A loop tyrosine, flanked by a leucine and a cysteine, marked the site on this target, a DUF1922 domain-containing protein from unclassified Candidatus Bathyarchaeota. Strands and a helix rich in arginine and lysine supplied much of the remaining surface. The binder was an antibody Fv. All structures and binding outcomes here were computed, not measured.

Target: MGAALSLGRYIVFICPRCGMPRYAREGQKTAKCLYCGFRISLNPLKVRILLRTESSRIAREAVEKYKAKSLPHRKKYFG

Starting Fv: VH: QITLKESGPTLVKPTQTLTLTCTVSGFSLTDDNVHWIRQPPGKALEWLGVIYLKDNKRYNAAFMSRLTITKDNSKNQVVLTMNNMDPVDTATYYCARESATVLGFDYWGQGTLVTVSS VL: DIQMTQSPSSLSASVGDRVTITCKASQDVDDNLAWYQQKPGKAPKLLIYDADDRYTGVPDRFSGSGYGTDFTFTISSLQPEDIATYFCQQHDIAPETFGQGTKLEIK

In silico complex, binder last:
Amino acid sequence: MGAALSLGRYIVFICPRCGMPRYAREGQKTAKCLYCGFRISLNPLKVRILLRTESSRIAREAVEKYKAKSLPHRKKYFG
Amino acid sequence: QITLKESGPTLVKPTQTLTLTCTVSGFSLTDDNVHWIRQPPGKALEWLGVIYLKDNKRYNAAFMSRLTITKDNSKNQVVLTMNNMDPVDTATYYCARESATVLGFDYWGQGTLVTVSS
Amino acid sequence: DIQMTQSPSSLSASVGDRVTITCKASQDVDDNLAWYQQKPGKAPKLLIYDADDRYTGVPDRFSGSGYGTDFTFTISSLQPEDIATYFCQQHDIAPETFGQGTKLEIK
Repeated sequence: MGAALSLGRYIVFICPRCGMPRYAREGQKTAKCLYCGFRISLNPLKVRILLRTESSRIAREAVEKYKAKSLPHRKKYFG
Repeated sequence: QITLKESGPTLVKPTQTLTLTCTVSGFSLTDDNVHWIRQPPGKALEWLGVIYLKDNKRYNAAFMSRLTITKDNSKNQVVLTMNNMDPVDTATYYCARESATVLGFDYWGQGTLVTVSS
Repeated sequence: DIQMTQSPSSLSASVGDRVTITCKASQDVDDNLAWYQQKPGKAPKLLIYDADDRYTGVPDRFSGSGYGTDFTFTISSLQPEDIATYFCQQHDIAPETFGQGTKLEIK
């Protein structure tokens, strides 16, 4: 059972290993963390979902927002 | 402006070690990952590997016995080392950026052709 | 390793034609698929990511679709500057793998 027939909703979540955000299409089974390489299980019991949206643009914007909050180096250099 | 540039030797003899340096600008290596990818003449691209945040490394199993990727965040450099070069390793070598919001390689270096011959 | 099988290997079309290229993954990759354009002697350029999202600055005539194992890339109205090799790439499971490419020529 895939998500091929769903309405294309997206989830924004955090990597349980490194805390960095990612988005994926809802129904996807796993996602690779693009910061630490950990393969994240997208089981709702195992991953904290921060946001659901029908818009991939909103999902990407949310990831950028949470990424900025999570990176100590980035916080120090952005005014 | 985001840029990546590969530098290093363009001619290597068989059995020698190749060292290539990717110098980046316009983003931080603490924010986005840089992958190494090569393309033999006339053939498909081959992913070589990446060094992630916290030094978690992933290498293509086909090359992992002779491949090392390191980075120096303060110098904005990612270094590829490949031992025991062979003529079949002749290829254009690229470094490319992967970001969390564009799930693909959105910026690439121009590439450097490395020829391995006697 | 996930194999990416791309077809056709080459294609000749006229300006204004609709061009369709397919990519089949040997395993389910969800929507973790990108499409690139590569011109001779140049680095690849990202066109499509997440199977169907256009990268910034990419003209509307380029589009992608698909999920799972079967993916399609379309140029709705071929332009002279679209002469290139096009290829897909999965980034779900390492090693990231690329299709062999489709060489697009204009009649």

Binder residues carry HC or LC for the heavy or light chain, and unprefixed residues belong to the target. Numbering is sequential along each chain and follows no antibody scheme. Each variant was built on the parent, meaning the best design up to that point.

Judged against the parent, HC L103->F conferred diminished predicted binding. This CDR-H3 leucine had rested against R22, Y23 and L34, and with phenylalanine the complex could not be modelled reliably. The rigid ring may have fitted that space poorly.

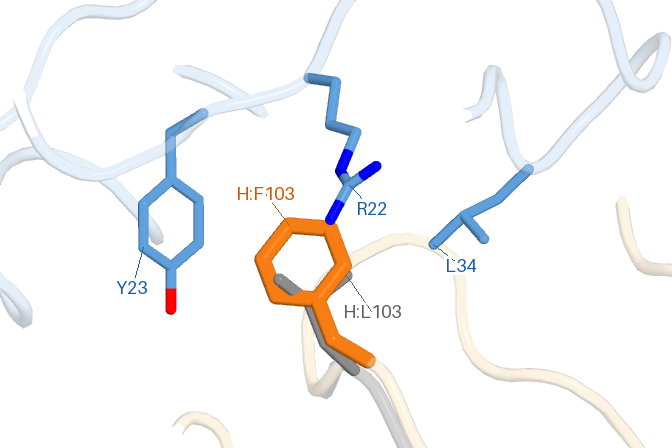
HC L103->F beside R22, Y23 and L34, with the old side chain gray, the new one orange and target residues blue. Only one of the repeated predictions is pictured each time, with dashes for its possible hydrogen bonds; the text follows the consensus of the predictions, so the two can differ.

Per the model, binding after LC D52->E moved downward. The CDR-L2 aspartate had formed a salt bridge with R25, while the variant's placement was uncertain. Since the charge was preserved, side-chain length probably mattered.

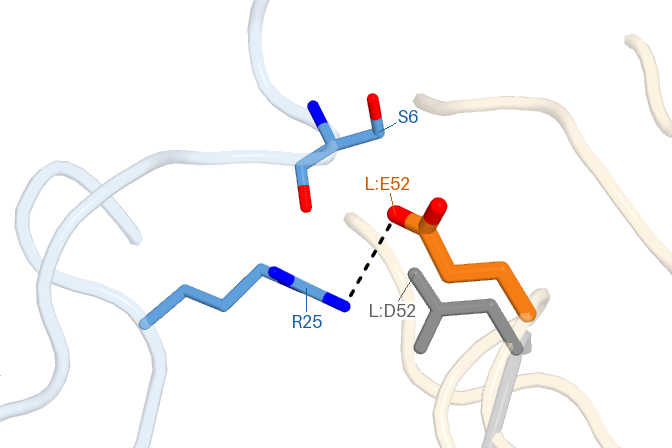
LC D52->E near S6 and R25.

In comparison to the parent, the binder carrying HC K54->M showed a predicted loss of affinity. The CDR-H2 lysine had only grazed R17 and C18, and the variant gave no dependable structure, so the contacts left this loss unexplained.

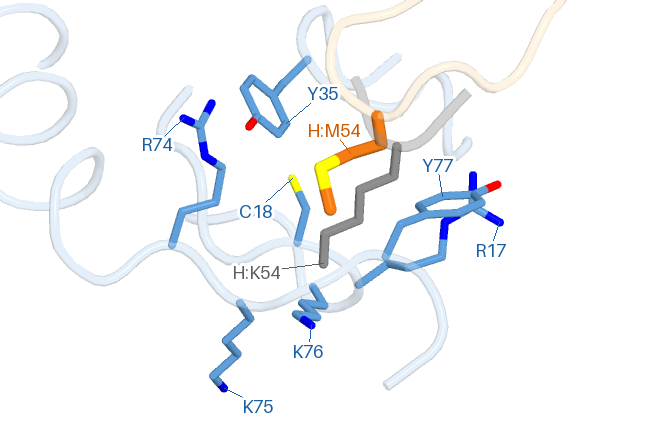
HC K54->M with R17, C18, Y35 and Y77.

As far as binding went, LC D92->Q was predicted to be neutral. The CDR-L3 aspartate had held R39 through a salt bridge and a backbone hydrogen bond, whereas glutamine merely brushed Q28, T30 and K32. The R39 pairing therefore seemed dispensable.

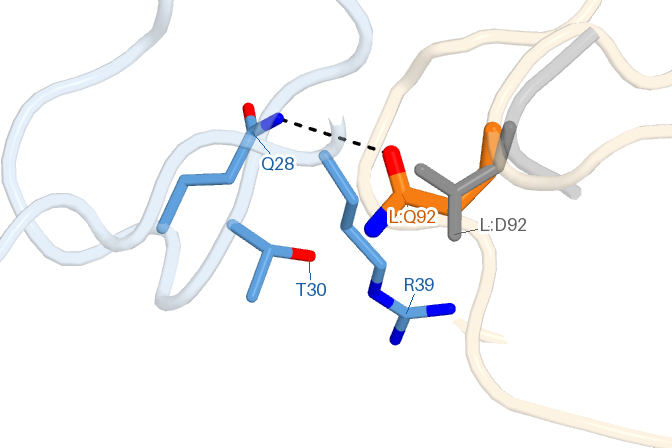
LC D92->Q near Q28, T30 and R39.

Against the parent, HC Y52->E conferred greatly diminished predicted binding. The CDR-H2 tyrosine had lain along L34, Y35, C36 and G37, and no convincing complex emerged with glutamate. A smaller, charged group would plausibly cover that loop poorly and be costly to bury.

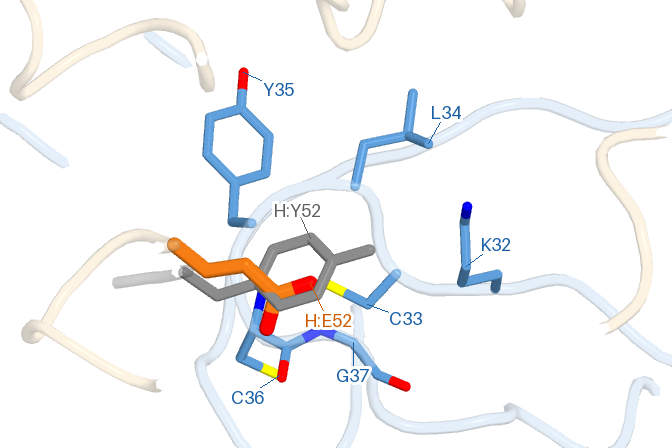
HC Y52->E beside the target stretch from K32 to G37.

Modelled binding after HC Y52->G + HC L103->Y moved sharply downward. The pair removed the ring lying on the Y35 loop and enlarged the side chain facing R22, Y23 and L34. The variant could not be placed with confidence, and either mutation or both could have been responsible.

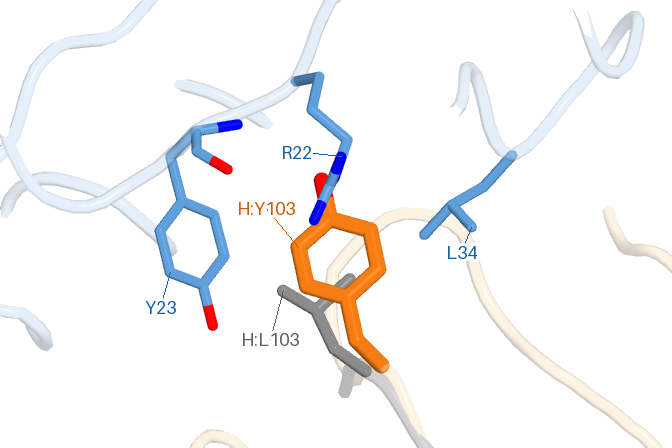
HC L103->Y laid onto the parent's pose, with R22, Y23 and L34.

Compared with the parent, HC Y52->F showed essentially no change in predicted affinity. Phenylalanine kept the packing from L34 to G37. Elsewhere, LC D50 gained a salt bridge with R60 and HC L103 lost contact with R22. Together with the other substitutions here, this suggested that the ring mattered more than its hydroxyl.

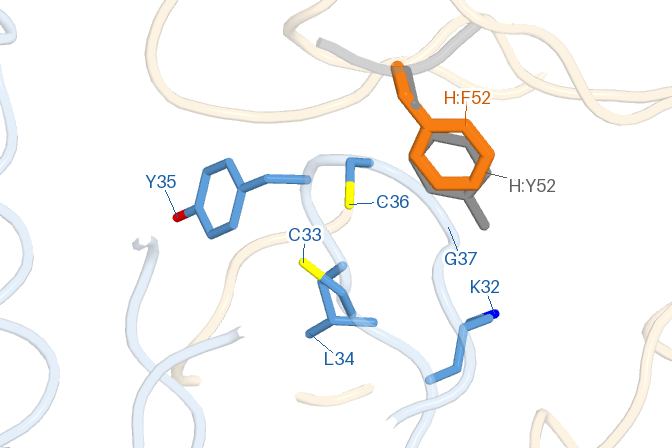
HC Y52->F beside L34, Y35, C36 and G37.

For binding, HC L53->W + HC N56->W was predicted to be detrimental. In CDR-H2, the leucine had packed against Y35 and shared a backbone hydrogen bond with it, while the asparagine had bonded to the C36 backbone. No trustworthy structure resulted, perhaps because the tryptophans crowded the loop.

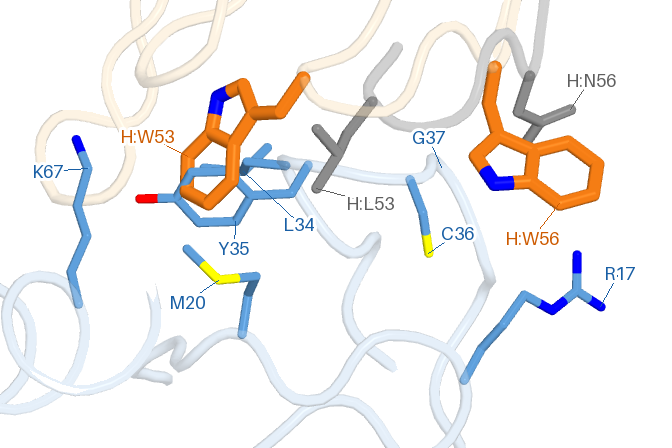
HC L53->W + HC N56->W laid onto the parent's pose, near L34, Y35, C36 and G37.

Judged against the parent, HC A100->V conferred no real change in predicted binding. The CDR-H3 alanine had touched Y35, and valine reached K67 as well. The added packing brought no evident benefit.

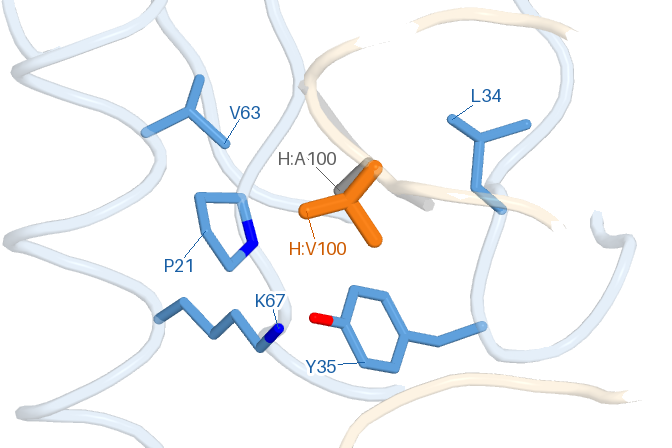
HC A100->V among P21, L34, Y35, V63 and K67.

Per the model, binding after HC D32->N moved neither up nor down. CDR-H1 gave up its salt bridge with K67, and packing lapsed between LC D50 and Y23 and between LC Y67 and R25. A new contact from HC K54 to Y77 may have partly compensated.

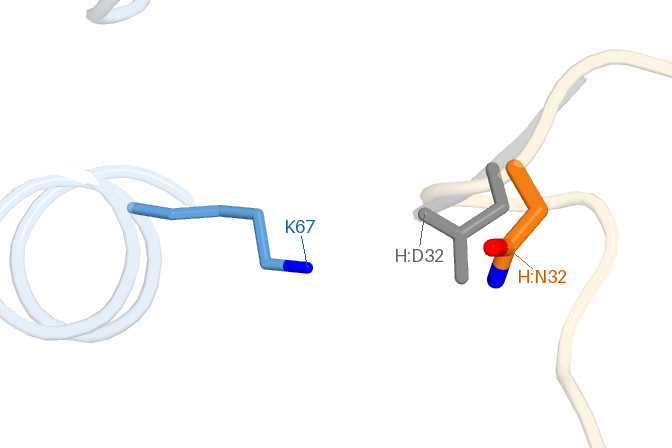
HC D32->N beside K67.

Relative to the parent, the binder carrying HC A100->G showed a predicted gain in affinity and became the new parent. Alanine's packing against Y35 gave way to glancing contacts with L34, Y35, V63 and K67, which did not explain the gain. As the larger valine had been tolerated, glycine's backbone freedom seemed a likelier cause than relief of crowding.

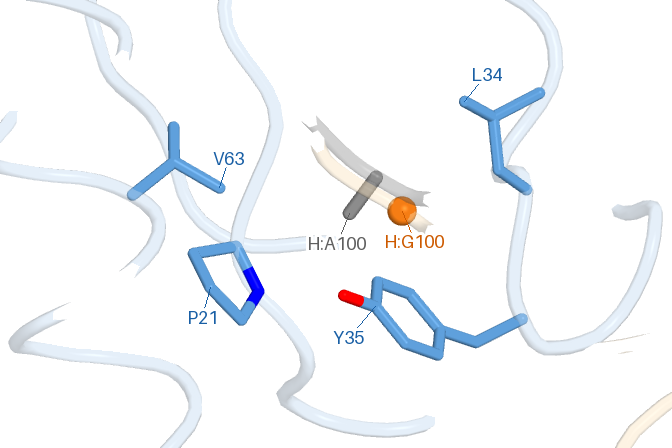
HC A100->G among P21, L34, Y35 and V63.

As far as predicted binding went, HC L53->A + LC D53->N was neutral. Alanine still touched Y35, but the backbone hydrogen bond passed to HC K54, which settled against Y35 and C36. The asparagine traded a salt bridge with R60 for a hydrogen bond to S56. Contacts from HC Y52 to L34, HC N56 to C36 and LC D50 to Y23 disappeared, so gains and losses may have cancelled.

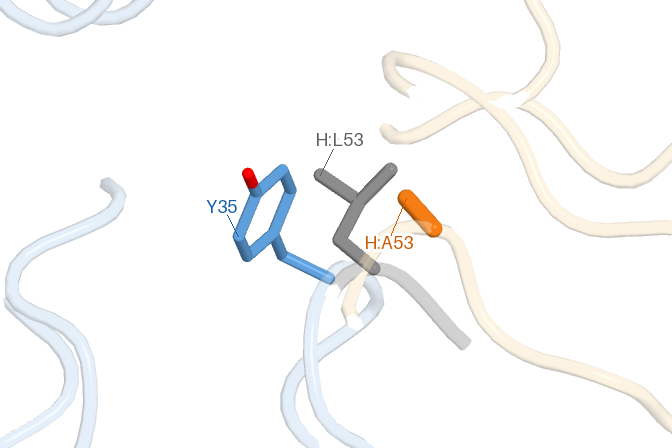
HC L53->A beside Y35.

Set against the parent, HC R58->Q conferred weaker predicted binding. The CDR-H2 arginine only skimmed G37 in this parent, and glutamine only skimmed K32. The Fv shifted on the target, though such faint contacts offered no clear reason for the loss.

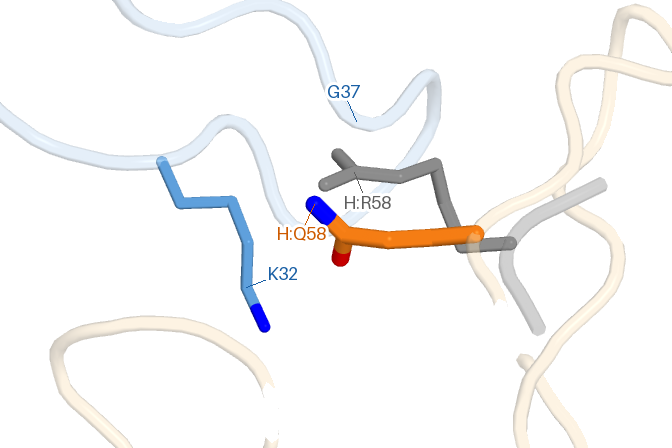
HC R58->Q near K32 and G37.

Computed binding after HC T30->E + HC L53->A moved upward, and both mutations were carried forward. In CDR-H1, threonine had grazed L71, and glutamate grazed both L71 and H73. Alanine kept little of leucine's hold on Y35, and HC Y52 lost L34, but HC K54 again took over the Y35 backbone bond and packed against Y35 and C36. That rearrangement or the added negative charge may have helped; neither mutation was tested alone.

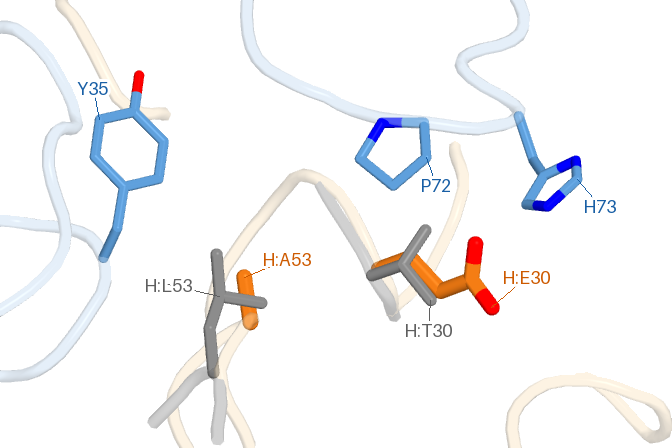
HC T30->E + HC L53->A with Y35, P72 and H73.

In comparison to the parent, LC D30->Y showed a large predicted gain in affinity and was kept. Both side chains lay against Q28 from CDR-L1, and LC N32 regained a hydrogen bond to R22 seen in the starting design. The ring probably offered Q28 a broader surface that was easier to bury than a carboxylate.

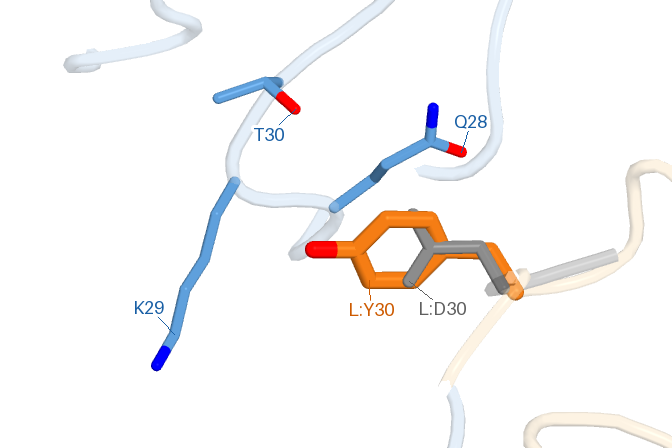
LC D30->Y beside Q28, K29 and T30.

In terms of binding, HC T101->L was modelled as neutral. The CDR-H3 threonine had sat against helix residues R60, V63 and E64, and leucine retained V63 and E64. A larger hydrophobic side chain apparently added nothing there.

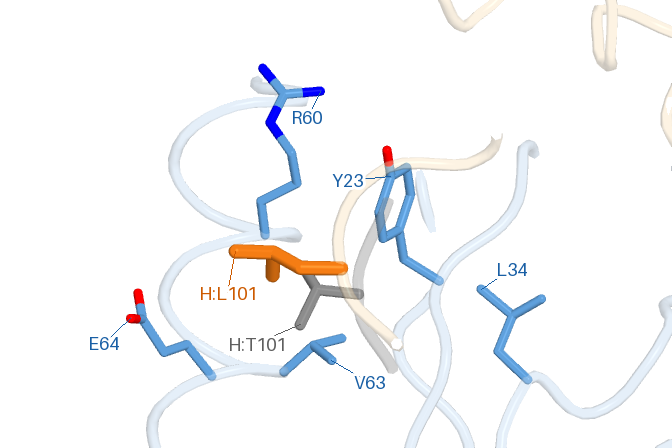
HC T101->L with Y23, L34, R60, V63 and E64.

Judged against the parent, LC D53->W + LC E96->A conferred much weaker predicted binding. The salt bridges from LC D53 to R60 and LC E96 to K32 both vanished. Tryptophan leaned on R57 and R60, alanine made no lasting contact, and HC T101 lost R60. Because the R60 bridge had also been lost in a neutral variant, suspicion fell on the missing K32 pairing or tryptophan's bulk, although neither was isolated.

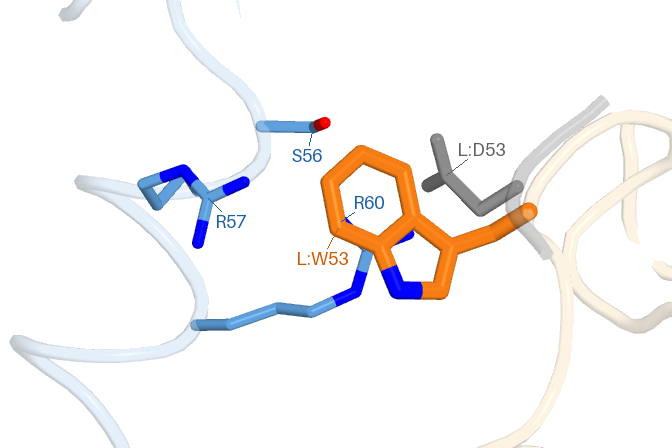
LC D53->W beside S56, R57 and R60.

Per the model, binding after HC K54->R + HC V102->I stayed about level. Arginine reproduced lysine's contacts with Y35 and C36, and isoleucine reached R60 from CDR-H3, where valine had made no consistent contact. HC E98 gained packing against L34, while LC H91 lost its backbone hydrogen bond to K32, an apparently even exchange.

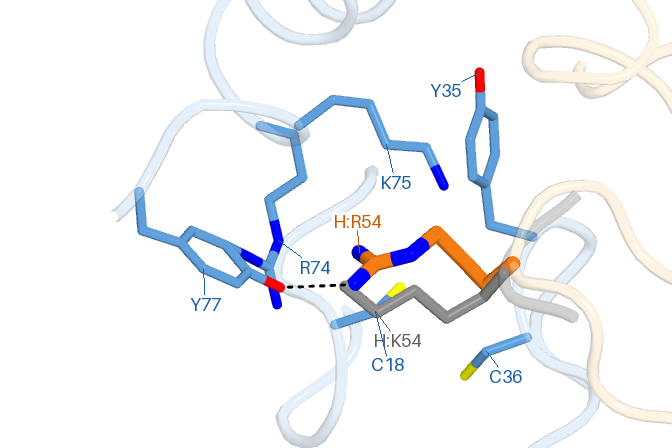
HC K54->R near C18, Y35, C36 and Y77.

The best design carried HC T30->E + HC L53->A + HC A100->G + LC D30->Y. It was predicted to bind far better than the starting Fv, with a confidently modelled interface.

Final Fv: VH: QITLKESGPTLVKPTQTLTLTCTVSGFSLEDDNVHWIRQPPGKALEWLGVIYAKDNKRYNAAFMSRLTITKDNSKNQVVLTMNNMDPVDTATYYCARESGTVLGFDYWGQGTLVTVSS VL: DIQMTQSPSSLSASVGDRVTITCKASQDVYDNLAWYQQKPGKAPKLLIYDADDRYTGVPDRFSGSGYGTDFTFTISSLQPEDIATYFCQQHDIAPETFGQGTKLEIK

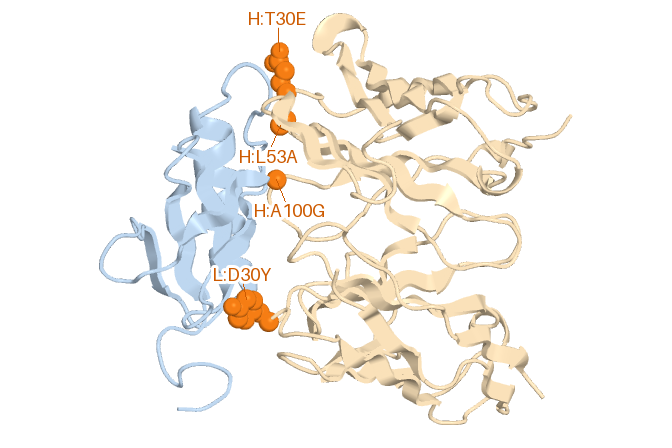
The whole final complex, with the target pale blue, the binder pale orange and side chains that differ from the start as orange spheres.

Overall, the predictions favored aromatic rings against the target's loops: tyrosine or phenylalanine at HC 52 over Y35 to G37, and tyrosine at LC 30 against Q28. They also favored leucine at HC 103 against R22 and L34, glycine at HC 100, arginine at HC 58, and glutamate at HC 30 together with alanine at HC 53. Lysine or arginine suited HC 54, whose backbone bonded to that of Y35. Facing the basic residues, they supported keeping LC D52 near R25 and, on joint evidence only, LC D53 and LC E96 opposite R60 and K32. The bridges to R39 and K67 each appeared expendable. The changes to avoid were losing the HC 52 ring, putting an aromatic at HC 103 or methionine at HC 54, lengthening LC D52, placing paired tryptophans beside the Y35 loop, and making both LC 53 and LC 96 hydrophobic.